# Fitting an antibody Fv to a HicB-like antitoxin

An arginine sits on a loop at one side of the site, paired with acidic side chains of the starting antibody. The target is a HicB-like antitoxin domain protein from Lactobacillales. All structures here are modeled, so every effect on binding is a prediction, not a measurement.

Target: MLFYLAVFTQGERYITVTFPDIPSAITQGKTQEEALEMAQEVLGFALEDYEKYPKASDIVELQKQHPESTIAVIGIDMAAYNRRYHSKKAPNPFD

Starting Fv: VH: EVQLVESGGGLVQPGGSLRLSCAASGYTNVFYTMNWVRQAPGKGLEWVGDIYSTGRSINYNQNFKDRFTISRDKSKNTAYLQMNSLRAEDTAVYYCARFNNYLLEPSPKDYWGQGTLVTVSS VL: DIQMTQSPSSLSASVGDRVTITCRASESLSENGLNYLNWFQQKPGKAPKLLIYSASNLESGVPSRFSGSGSGTDFTLTISSLQPEDFATYYCHQHLEPPWAFGQGTKVEIK

The two are predicted to dock like this:
């Protein structure tokens, strides 16, 4: 089980989600529920490319850097993620 | 690796209907946004609509939303564009494409079919 | 709806030239410091392909002679030294608010 901090920033149209420890992990949602779902999805995608997982930042320091944003802990089980999205090769239905 | 193949294009009379199909292959578990994009001969790209991979939303260009319907068949890994009340100005190459209409990292990668020609003519 | 206007509509250039294409949106495409603007390249008879996402990030495999910049309503695609394979039509694309939209395209032709 891995945990990373996500920064949720309300904009006019979207809640933007960034991961300070995983710069490539950026997403958004129109509601807080959607943004949370997208945050978990993008975290799994970003971590697939890592041989060694990045070190997580301290929440207190991060909140000081983002006073207008909500910071939440996003957890992921990469074994469960890989089973759900890479459990087996899907056959081509038209071969 | 990932391939998108459109089918269902052809010649149709004004007022007619066609259903385009976009079959995906190449062993990916994830669709973010599947788009329909058209290009009239000698013209630019026009976004027709999309469906998000989870089925959470379907969006239409308002110029088409009463005549065109987007759907998908999850079990066949296929998206559809149902086109009704076709007009001469609907003559175009129709592409299906996976490109992200939301910001999704890492490394967004687009995939396009080769397109299917729809000709609306008397 | 957000309108997208590219300039110029076409241009002629020689290999090695610096090429600049602009894209203007009728509303800001920026939110929370992020830009909802892509650039696509299309060669004759081919499907488009993504070059630049989020205004300035190069897609994997895109040569470093391509660059993107801008924010708000004004965006620029630059080719620092035009190569023979770069003669194509280029489209900006907004994805901030539905309906998503492409610019009308800029055709880059050999002089």
């Amino acid at each position: 089980m891995l945990f990373y901090l996500a920064v949720f920033t309300q904009g006019e149209r979207y809640i933007t989600v960034t991961f300070p420890d995983i710069p490539s992990a950026i997403t958004q949602g129109k509601t807080q529920e959607e943004a949370l779902e997208m945050a978990q999805e993008v975290l799994g995608f970003a971590l697939e490319d890592y041989e060694k997982y990045p070190k997580a930042s301290d929440i207190v320091e991060l909140q000081k850097q983002h006073p207008e944003s909500t910071i939440a802990v996003i957890g992921i089980d990469m074994a469960a993620y890989n089973r759900r999205y890479h459990s087996k090769k899907a056959p081509n239905p038209f071969d | 690796e990932v391939q998108l193949v459109e089918s269902g294009g052809g010649l149709v009379q004004p007022g007619g209907s066609l259903r385009l199909s976009c079959a995906a292959s190449g062993y990916t578990n994830v669709f973010y946004t599947m788009n329909w994009v058209r290009q009239a001969p000698g013209k630019g790209l026009e976004w027709v609509g999309d469906i998000y991979s989870t089925g959470r939303s379907i969006n239409y260009n308002q110029n088409f939303k009463d005549r065109f319907t987007i759907s998908r068949d999850k079990s066949k890994n296929t998206a559809y564009l149902q086109m009704n009340s076709l007009r001469a100005e609907d003559t175009a190459v129709y592409y299906c494409a996976r490109f992200n209409n939301y910001l999704l990292e890492p490394s967004p990668k687009d995939y396009w079919g080769q397109g299917t020609l729809v000709t609306v003519s008397s | 709806d957000i309108q997208m206007t590219q300039s110029p509509s076409s241009l002629s250039a020689s290999v090695g030239d610096r090429v600049t294409i602009t894209c203007r949106a009728s509303e800001s495409l920026s939110e929370n410091g992020l830009n909802y603007l892509n650039w696509f390249q299309q060669k004759p008879g081919k499907a488009p392909k993504l070059l630049i996402y989020s205004a300035s990030n190069l897609e994997s495999g895109v040569p470093s002679r391509f660059s993107g910049s801008g924010s708000g309503t004004d965006f620029t695609l630059t080719i620092s030294s035009l190569q023979p394979e770069d003669f194509a039509t280029y489209y900006c694309h907004q994805h901030l608010e539905p309906p998503w939209a492409f610019g009308q395209g800029t055709k880059v032709e050999i002089k």

H: and L: mark the binder's heavy and light chains, each numbered sequentially; target residues have no prefix. The baseline is the best design so far.

## Step 1

What does H:Y52L + H:Y102A + L:E31Y do to affinity? H:Tyr52 rests on Met38, H:Tyr102 grazes Gln28, and L:Glu31 hydrogen-bonds to the backbone of Glu12, Arg13 and Tyr14.

It sharply lowers predicted affinity. The variant cannot be placed reliably, though losing the acid that grips the loop is a plausible cause.

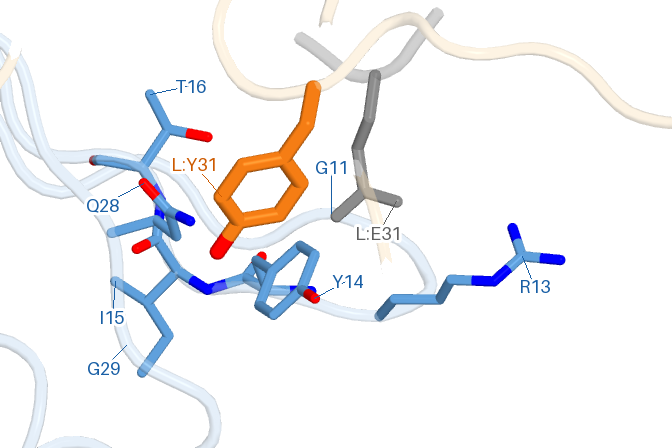
L:E31Y overlaid on the earlier pose, with the old side chain gray, the new one orange, and target residues including Arg13 and Tyr14 blue. The close-ups each come from a single predicted structure, whose polar contacts are dashed; the description keeps to bonds found in a majority of the models.

## Step 2

Imagine changing only H:F31L, where this CDR-H1 phenylalanine has no stable contact. How would affinity compare?

It is predicted to be lower, so the start remains the baseline. No dependable pose emerges to explain why.

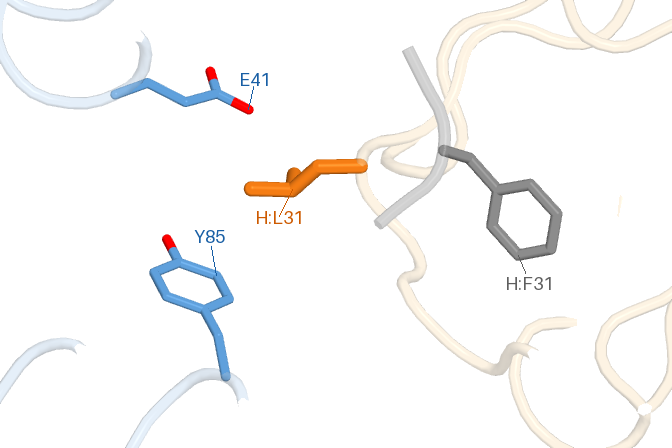
H:F31L overlaid on the earlier pose, near Glu41 and Tyr85.

## Step 3

If we make H:Y102F + L:E31D + L:L96V, do we lose affinity? H:Tyr102 brushes Gln28, L:Glu31 holds the Arg13 loop, and L:Leu96 lies against Arg13 and Tyr14.

No, predicted affinity rises, and this becomes the baseline. H:Phe102 meets Met38 and bonds to Gln28 through its backbone. The shorter L:Asp31 and L:Val96 keep their hydrogen bonds to the loop, and the L:Ser28 backbone adds one to Arg13. The loop may fit more snugly, but no single change can take credit.

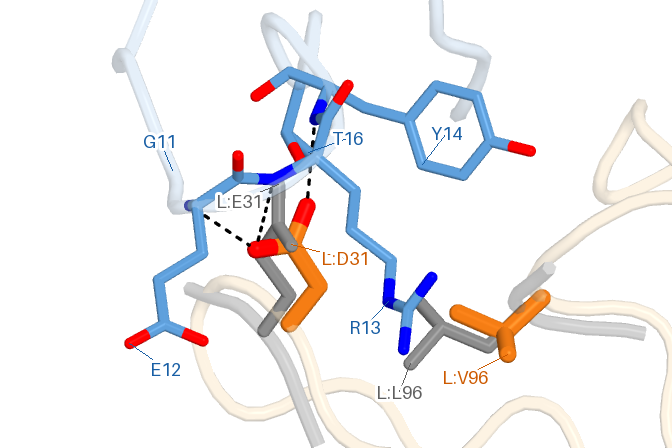
L:E31D + L:L96V beside Glu12, Arg13 and Tyr14.

## Step 4

Any binding benefit from H:Y27E + L:S28T + L:D31S? H:Tyr27 skims His86, while both light-chain residues hydrogen-bond to the Arg13 loop.

None; it is a large predicted liability. The pose is uncertain, but serine may be a poor substitute for a carboxylate facing backbone NH groups.

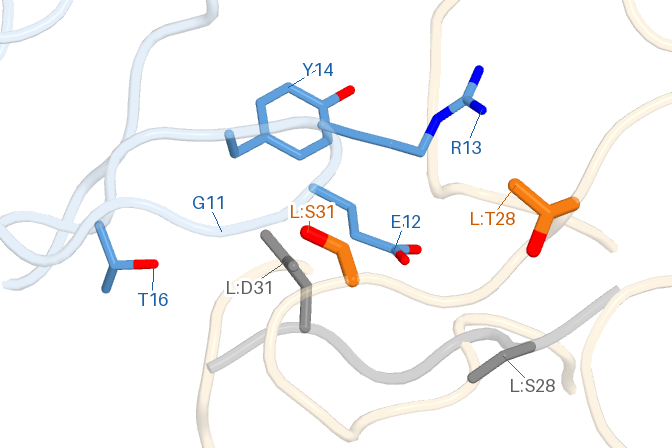
L:D31S + L:S28T near Glu12, Arg13 and Tyr14.

## Step 5

What does H:F31Y + H:Y52F + H:F102I do to affinity? In this baseline, H:Phe31 contacts Glu41, Tyr81 and Tyr85, H:Tyr52 hydrogen-bonds to Glu41, and H:Phe102 meets Gln28 and Met38.

It lowers computed affinity. The binder shifts: H:Tyr31 leaves the target tyrosines for Met38 and Glu41, H:Phe52 moves to Met38, and H:Ile102 makes only glancing contact. Lost aromatic packing may contribute.

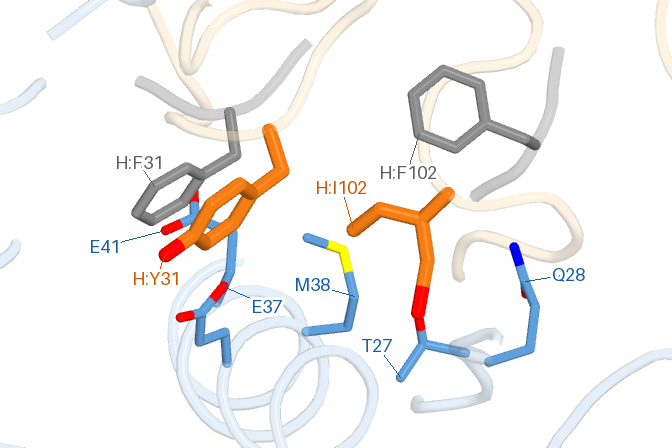
H:F31Y + H:F102I near Gln28, Met38 and Glu41, with the old binder overlaid on the new pose.

## Step 6

Imagine the baseline with H:F31L + H:S53G + L:L34F + L:H95R. How would affinity compare? H:Phe31 sits against Glu41, Tyr81 and Tyr85, and H:Ser53 has no lasting contact. L:Leu34 just reaches Thr16 and Ile26, as L:His95 does Tyr14.

Predicted affinity is higher, and all four changes carry forward. H:Leu31 adds Phe45 to its neighbors, L:Phe34 settles onto Thr16 and Ile26, and H:Gly53 and L:Arg95 make no steady contact. H:Thr28 gains a backbone bond with Ser87 and H:Asn29 bonds to Glu48 and Tyr81, although H:Pro106 leaves Phe45. Since H:F31L alone was unfavorable earlier, its effect seems to depend on context.

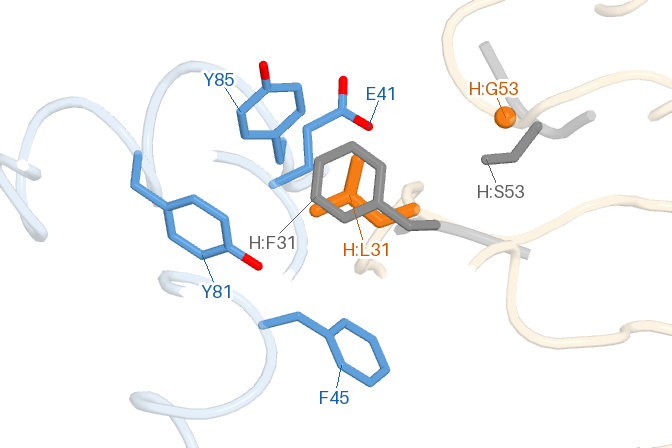
H:F31L + H:S53G with Glu41, Phe45, Tyr81 and Tyr85.

## Step 7

If we make H:L31I + H:P106N + L:F34L + L:E97Q, do we lose affinity? H:Leu31 nestles among Glu41, Phe45, Tyr81 and Tyr85, H:Pro106 touches Ser24, L:Phe34 covers Thr16 and Ile26, and L:Glu97 salt-bridges Arg13.

Yes, modeled affinity falls steeply. The pose shifts, the first three positions disengage, and L:Gln97 offers Arg13 only a hydrogen bond. Isoleucine's branching near the backbone may fit poorly, though the causes cannot be separated.

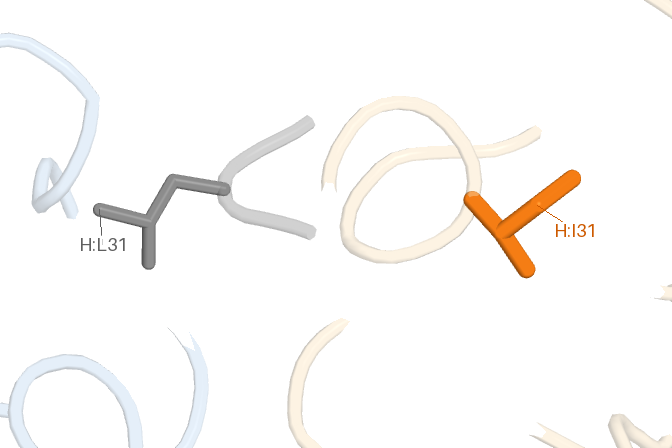
H:L31I, with the old binder overlaid on the new pose and no target residue near enough to draw.

## Step 8

Any binding benefit from H:V30E + H:Y52S + H:L104Q? H:Val30 packs and pairs backbones with Tyr85, H:Tyr52 bonds to Glu41, and H:Leu104 leans on Ile26.

None; the predicted cost is large. In a shifted pose, H:Glu30 and H:Ser52 lose contact, H:Gln104 only skims Ser24 and Ile26, and H:Thr28 loses its bonds to His86 and Ser87. Polar replacements probably suit these packing surfaces poorly, despite some new contacts elsewhere.

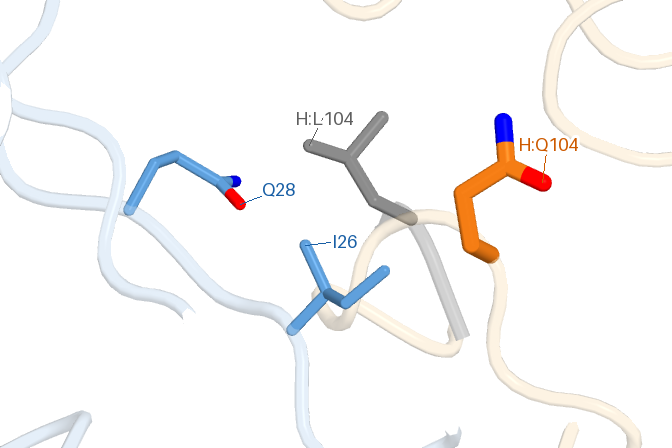
H:L104Q beside Ile26 and Gln28.

## Step 9

What does H:V30L + L:E27D + L:S28A do to affinity? H:Val30 holds Tyr85, while L:Glu27 and L:Ser28 engage Arg13.

Nothing meaningful; predicted affinity holds steady and the baseline stays. The contacts survive, presumably because leucine is still nonpolar, aspartate still forms the salt bridge, and alanine offers the same backbone.

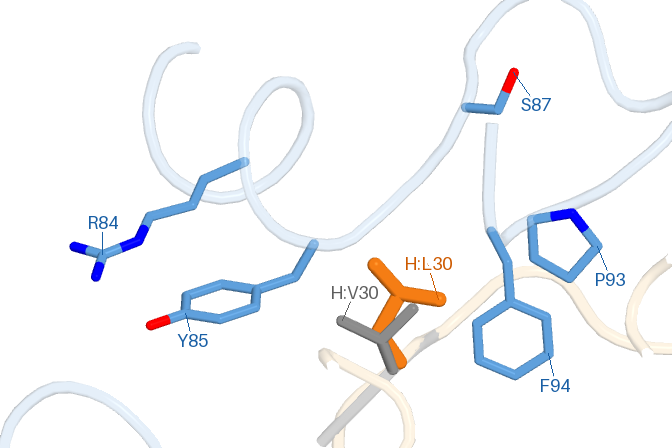
H:V30L near Arg84, Tyr85 and Ser87.

## Step 10

Imagine a version differing only by H:N29I + H:N100T + L:E97D. How would affinity compare? H:Asn29 touches Phe45 and hydrogen-bonds to Glu48, Tyr81 and His86; H:Asn100 grazes Phe45; L:Glu97 pairs with Arg13.

Expected affinity is far lower. H:Thr100 packs against Phe45 and L:Asp97 keeps the salt bridge, but H:Ile29 disengages and its neighbors lose their backbone pairing with Tyr85 and Ser87. The likeliest cause is that isoleucine cannot supply asparagine's side-chain hydrogen bonds.

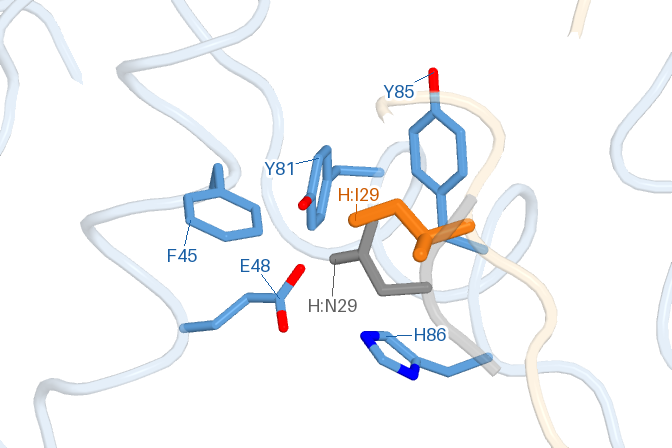
H:N29I with Phe45, Glu48, Tyr81 and His86.

## Step 11

If we make H:N101I, do we lose affinity? This CDR-H3 asparagine only brushes Gln28, Met38 and Glu41.

No, we gain predicted affinity, and the change joins the baseline. H:Ile101 packs against Met38, whose nonpolar side chain probably prefers a hydrocarbon to an amide. Elsewhere L:Phe34 reaches Thr18, while H:Tyr52 loses its bond to Glu41 and H:Thr54 leaves Tyr85.

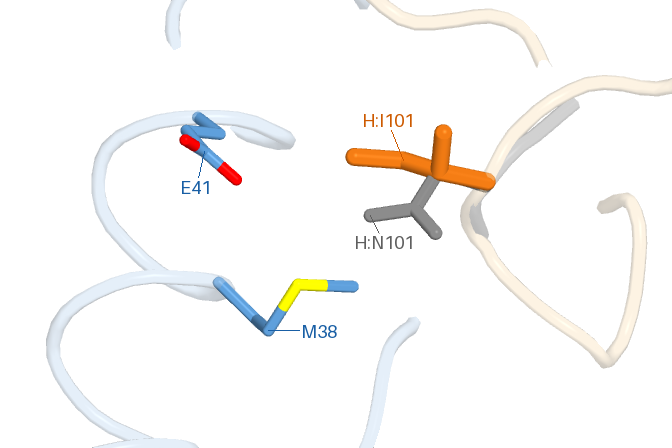
H:N101I beside Met38 and Glu41.

## Step 12

Any binding benefit from H:V30I + H:P106A + L:N32V + L:F34L? H:Val30 holds Tyr85, H:Pro106 touches Ser24 and Ile26, L:Asn32 bonds to Thr9 and Thr16, and L:Phe34 covers Thr16, Thr18 and Ile26.

No predicted benefit, no harm; the baseline stands. H:Ile30 keeps its hold, L:Val32 packs without hydrogen bonds, and L:Leu34 loosens. H:Ala106 gains Phe45 and a backbone bond to Ser24, perhaps offsetting those losses.

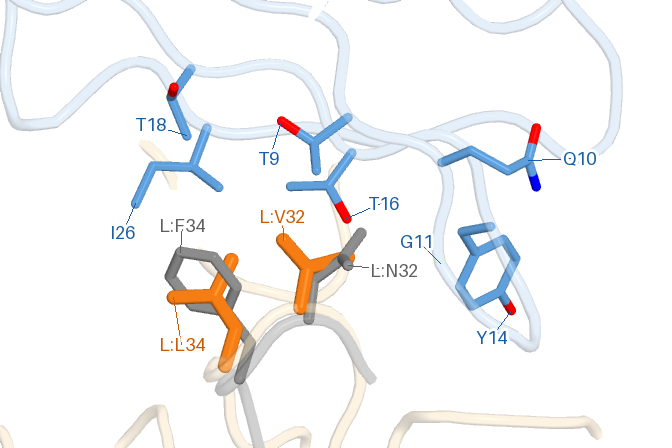
L:N32V + L:F34L near Thr9, Thr16, Thr18 and Ile26.

## Step 13

What does H:P106F do to affinity, given that the proline rests on Ser24 and Ile26?

Computed affinity holds steady, so proline stays. H:Phe106 contacts only Ser24, suggesting that extra bulk finds nothing to fill.

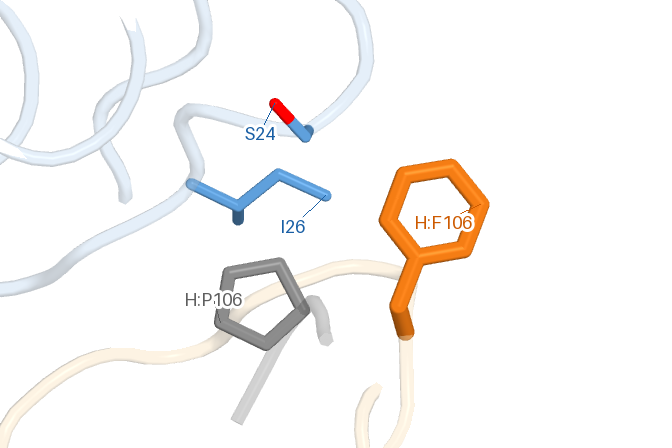
H:P106F beside Ser24 and Ile26.

## Step 14

Imagine making H:Y32F + H:L103F + L:N32S + L:V96I. How would affinity compare? H:Tyr32 meets Phe45, H:Leu103 meets Gln28, L:Asn32 bonds to Thr9 and Thr16, and L:Val96 holds Arg13 and Tyr14.

Predicted affinity is comparable, and the baseline is unchanged. L:Ser32 retains only faint contacts and H:Asn29 loses a bond to His86. The other replacements keep their partners, which may explain the tolerance.

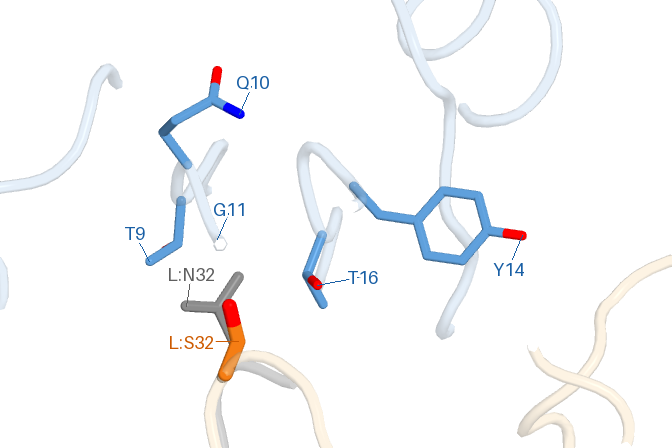
L:N32S near Thr9, Gln10, Gly11 and Thr16.

## Step 15

If we make H:T28S, do we lose affinity? The threonine packs against and hydrogen-bonds to His86, and pairs backbones with Ser87.

Yes, predicted affinity falls. H:Ser28 merely grazes this stretch, H:Asn29 loses its backbone bond to His86, and H:Tyr32 leaves Phe45. Serine keeps the hydroxyl, so threonine's methyl group probably helps seat CDR-H1.

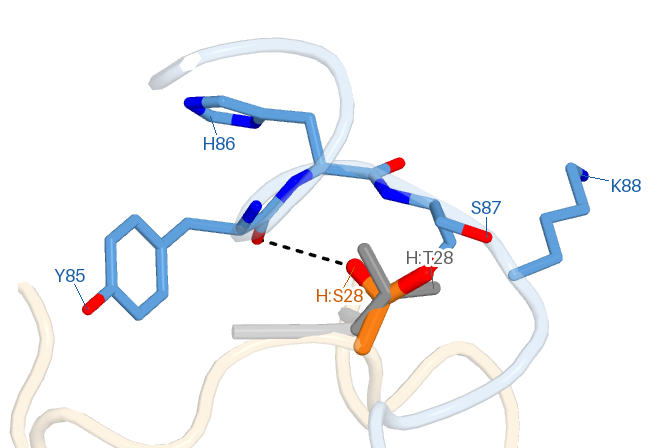
H:T28S near Tyr85, His86 and Ser87, with the old binder overlaid on the new pose.

## Step 16

Any binding benefit from H:L31W + H:F102Y + L:N32S + L:E97A? H:Leu31 sits among Glu41, Phe45, Tyr81 and Tyr85, and H:Phe102 now spans Thr27, Met38, Glu41, Val42 and Phe45. L:Asn32 bonds to Thr9 and Thr16, and L:Glu97 salt-bridges Arg13 and Lys30.

None; it is a major predicted liability. The pose shifts, with H:Trp31 bonding to Glu41 and Tyr85 but losing the aromatic packing, and H:Tyr102 keeping only Val42. Both light-chain positions loosen, as does H:Thr28. Crowding and lost salt bridges are likelier causes than L:N32S, which step 14 tolerates.

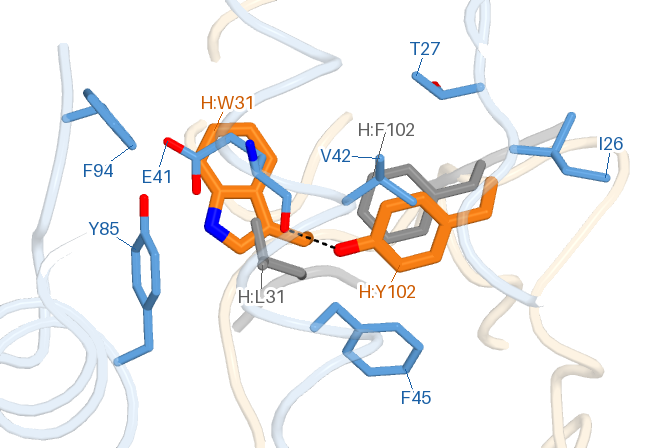
H:F102Y + H:L31W near Glu41, Val42, Phe45 and Tyr85.

## What does this target want from a binder?

The best design comes from step 11 and is predicted to bind far better than the start. It carries H:F31L + H:S53G + H:N101I + H:Y102F + L:E31D + L:L34F + L:H95R + L:L96V.

Final Fv: VH: EVQLVESGGGLVQPGGSLRLSCAASGYTNVLYTMNWVRQAPGKGLEWVGDIYGTGRSINYNQNFKDRFTISRDKSKNTAYLQMNSLRAEDTAVYYCARFNIFLLEPSPKDYWGQGTLVTVSS VL: DIQMTQSPSSLSASVGDRVTITCRASESLSDNGFNYLNWFQQKPGKAPKLLIYSASNLESGVPSRFSGSGSGTDFTLTISSLQPEDFATYYCHQRVEPPWAFGQGTKVEIK

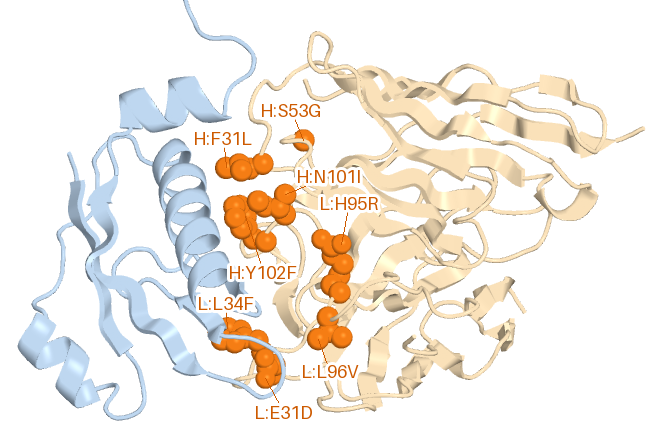
The final complex, with the target pale blue, the binder pale orange, and side chains that differ from the start as orange spheres.

Around the Arg13 loop, the predictions favor acids: L:Asp31 for the backbone, and L:Glu27 and L:Glu97 for salt bridges. Along Tyr85 to Ser87, they favor H:Thr28 and H:Asn29 for hydrogen bonding, followed by an aliphatic residue such as H:Val30. On the helical surface around Met38 and Phe45, they favor nonpolar H:Leu31, H:Ile101 and H:Phe102, though only the isoleucine's benefit is isolated.

H:Pro106, H:Leu103 and L:Asn32 appear more forgiving. The predictions disfavor trimming H:Thr28, as well as combinations that remove the acid at L:Asp31 or L:Glu97, make H:Asn29 nonpolar, put polar groups at H:Val30 and H:Leu104, or enlarge H:Leu31 and H:Phe102.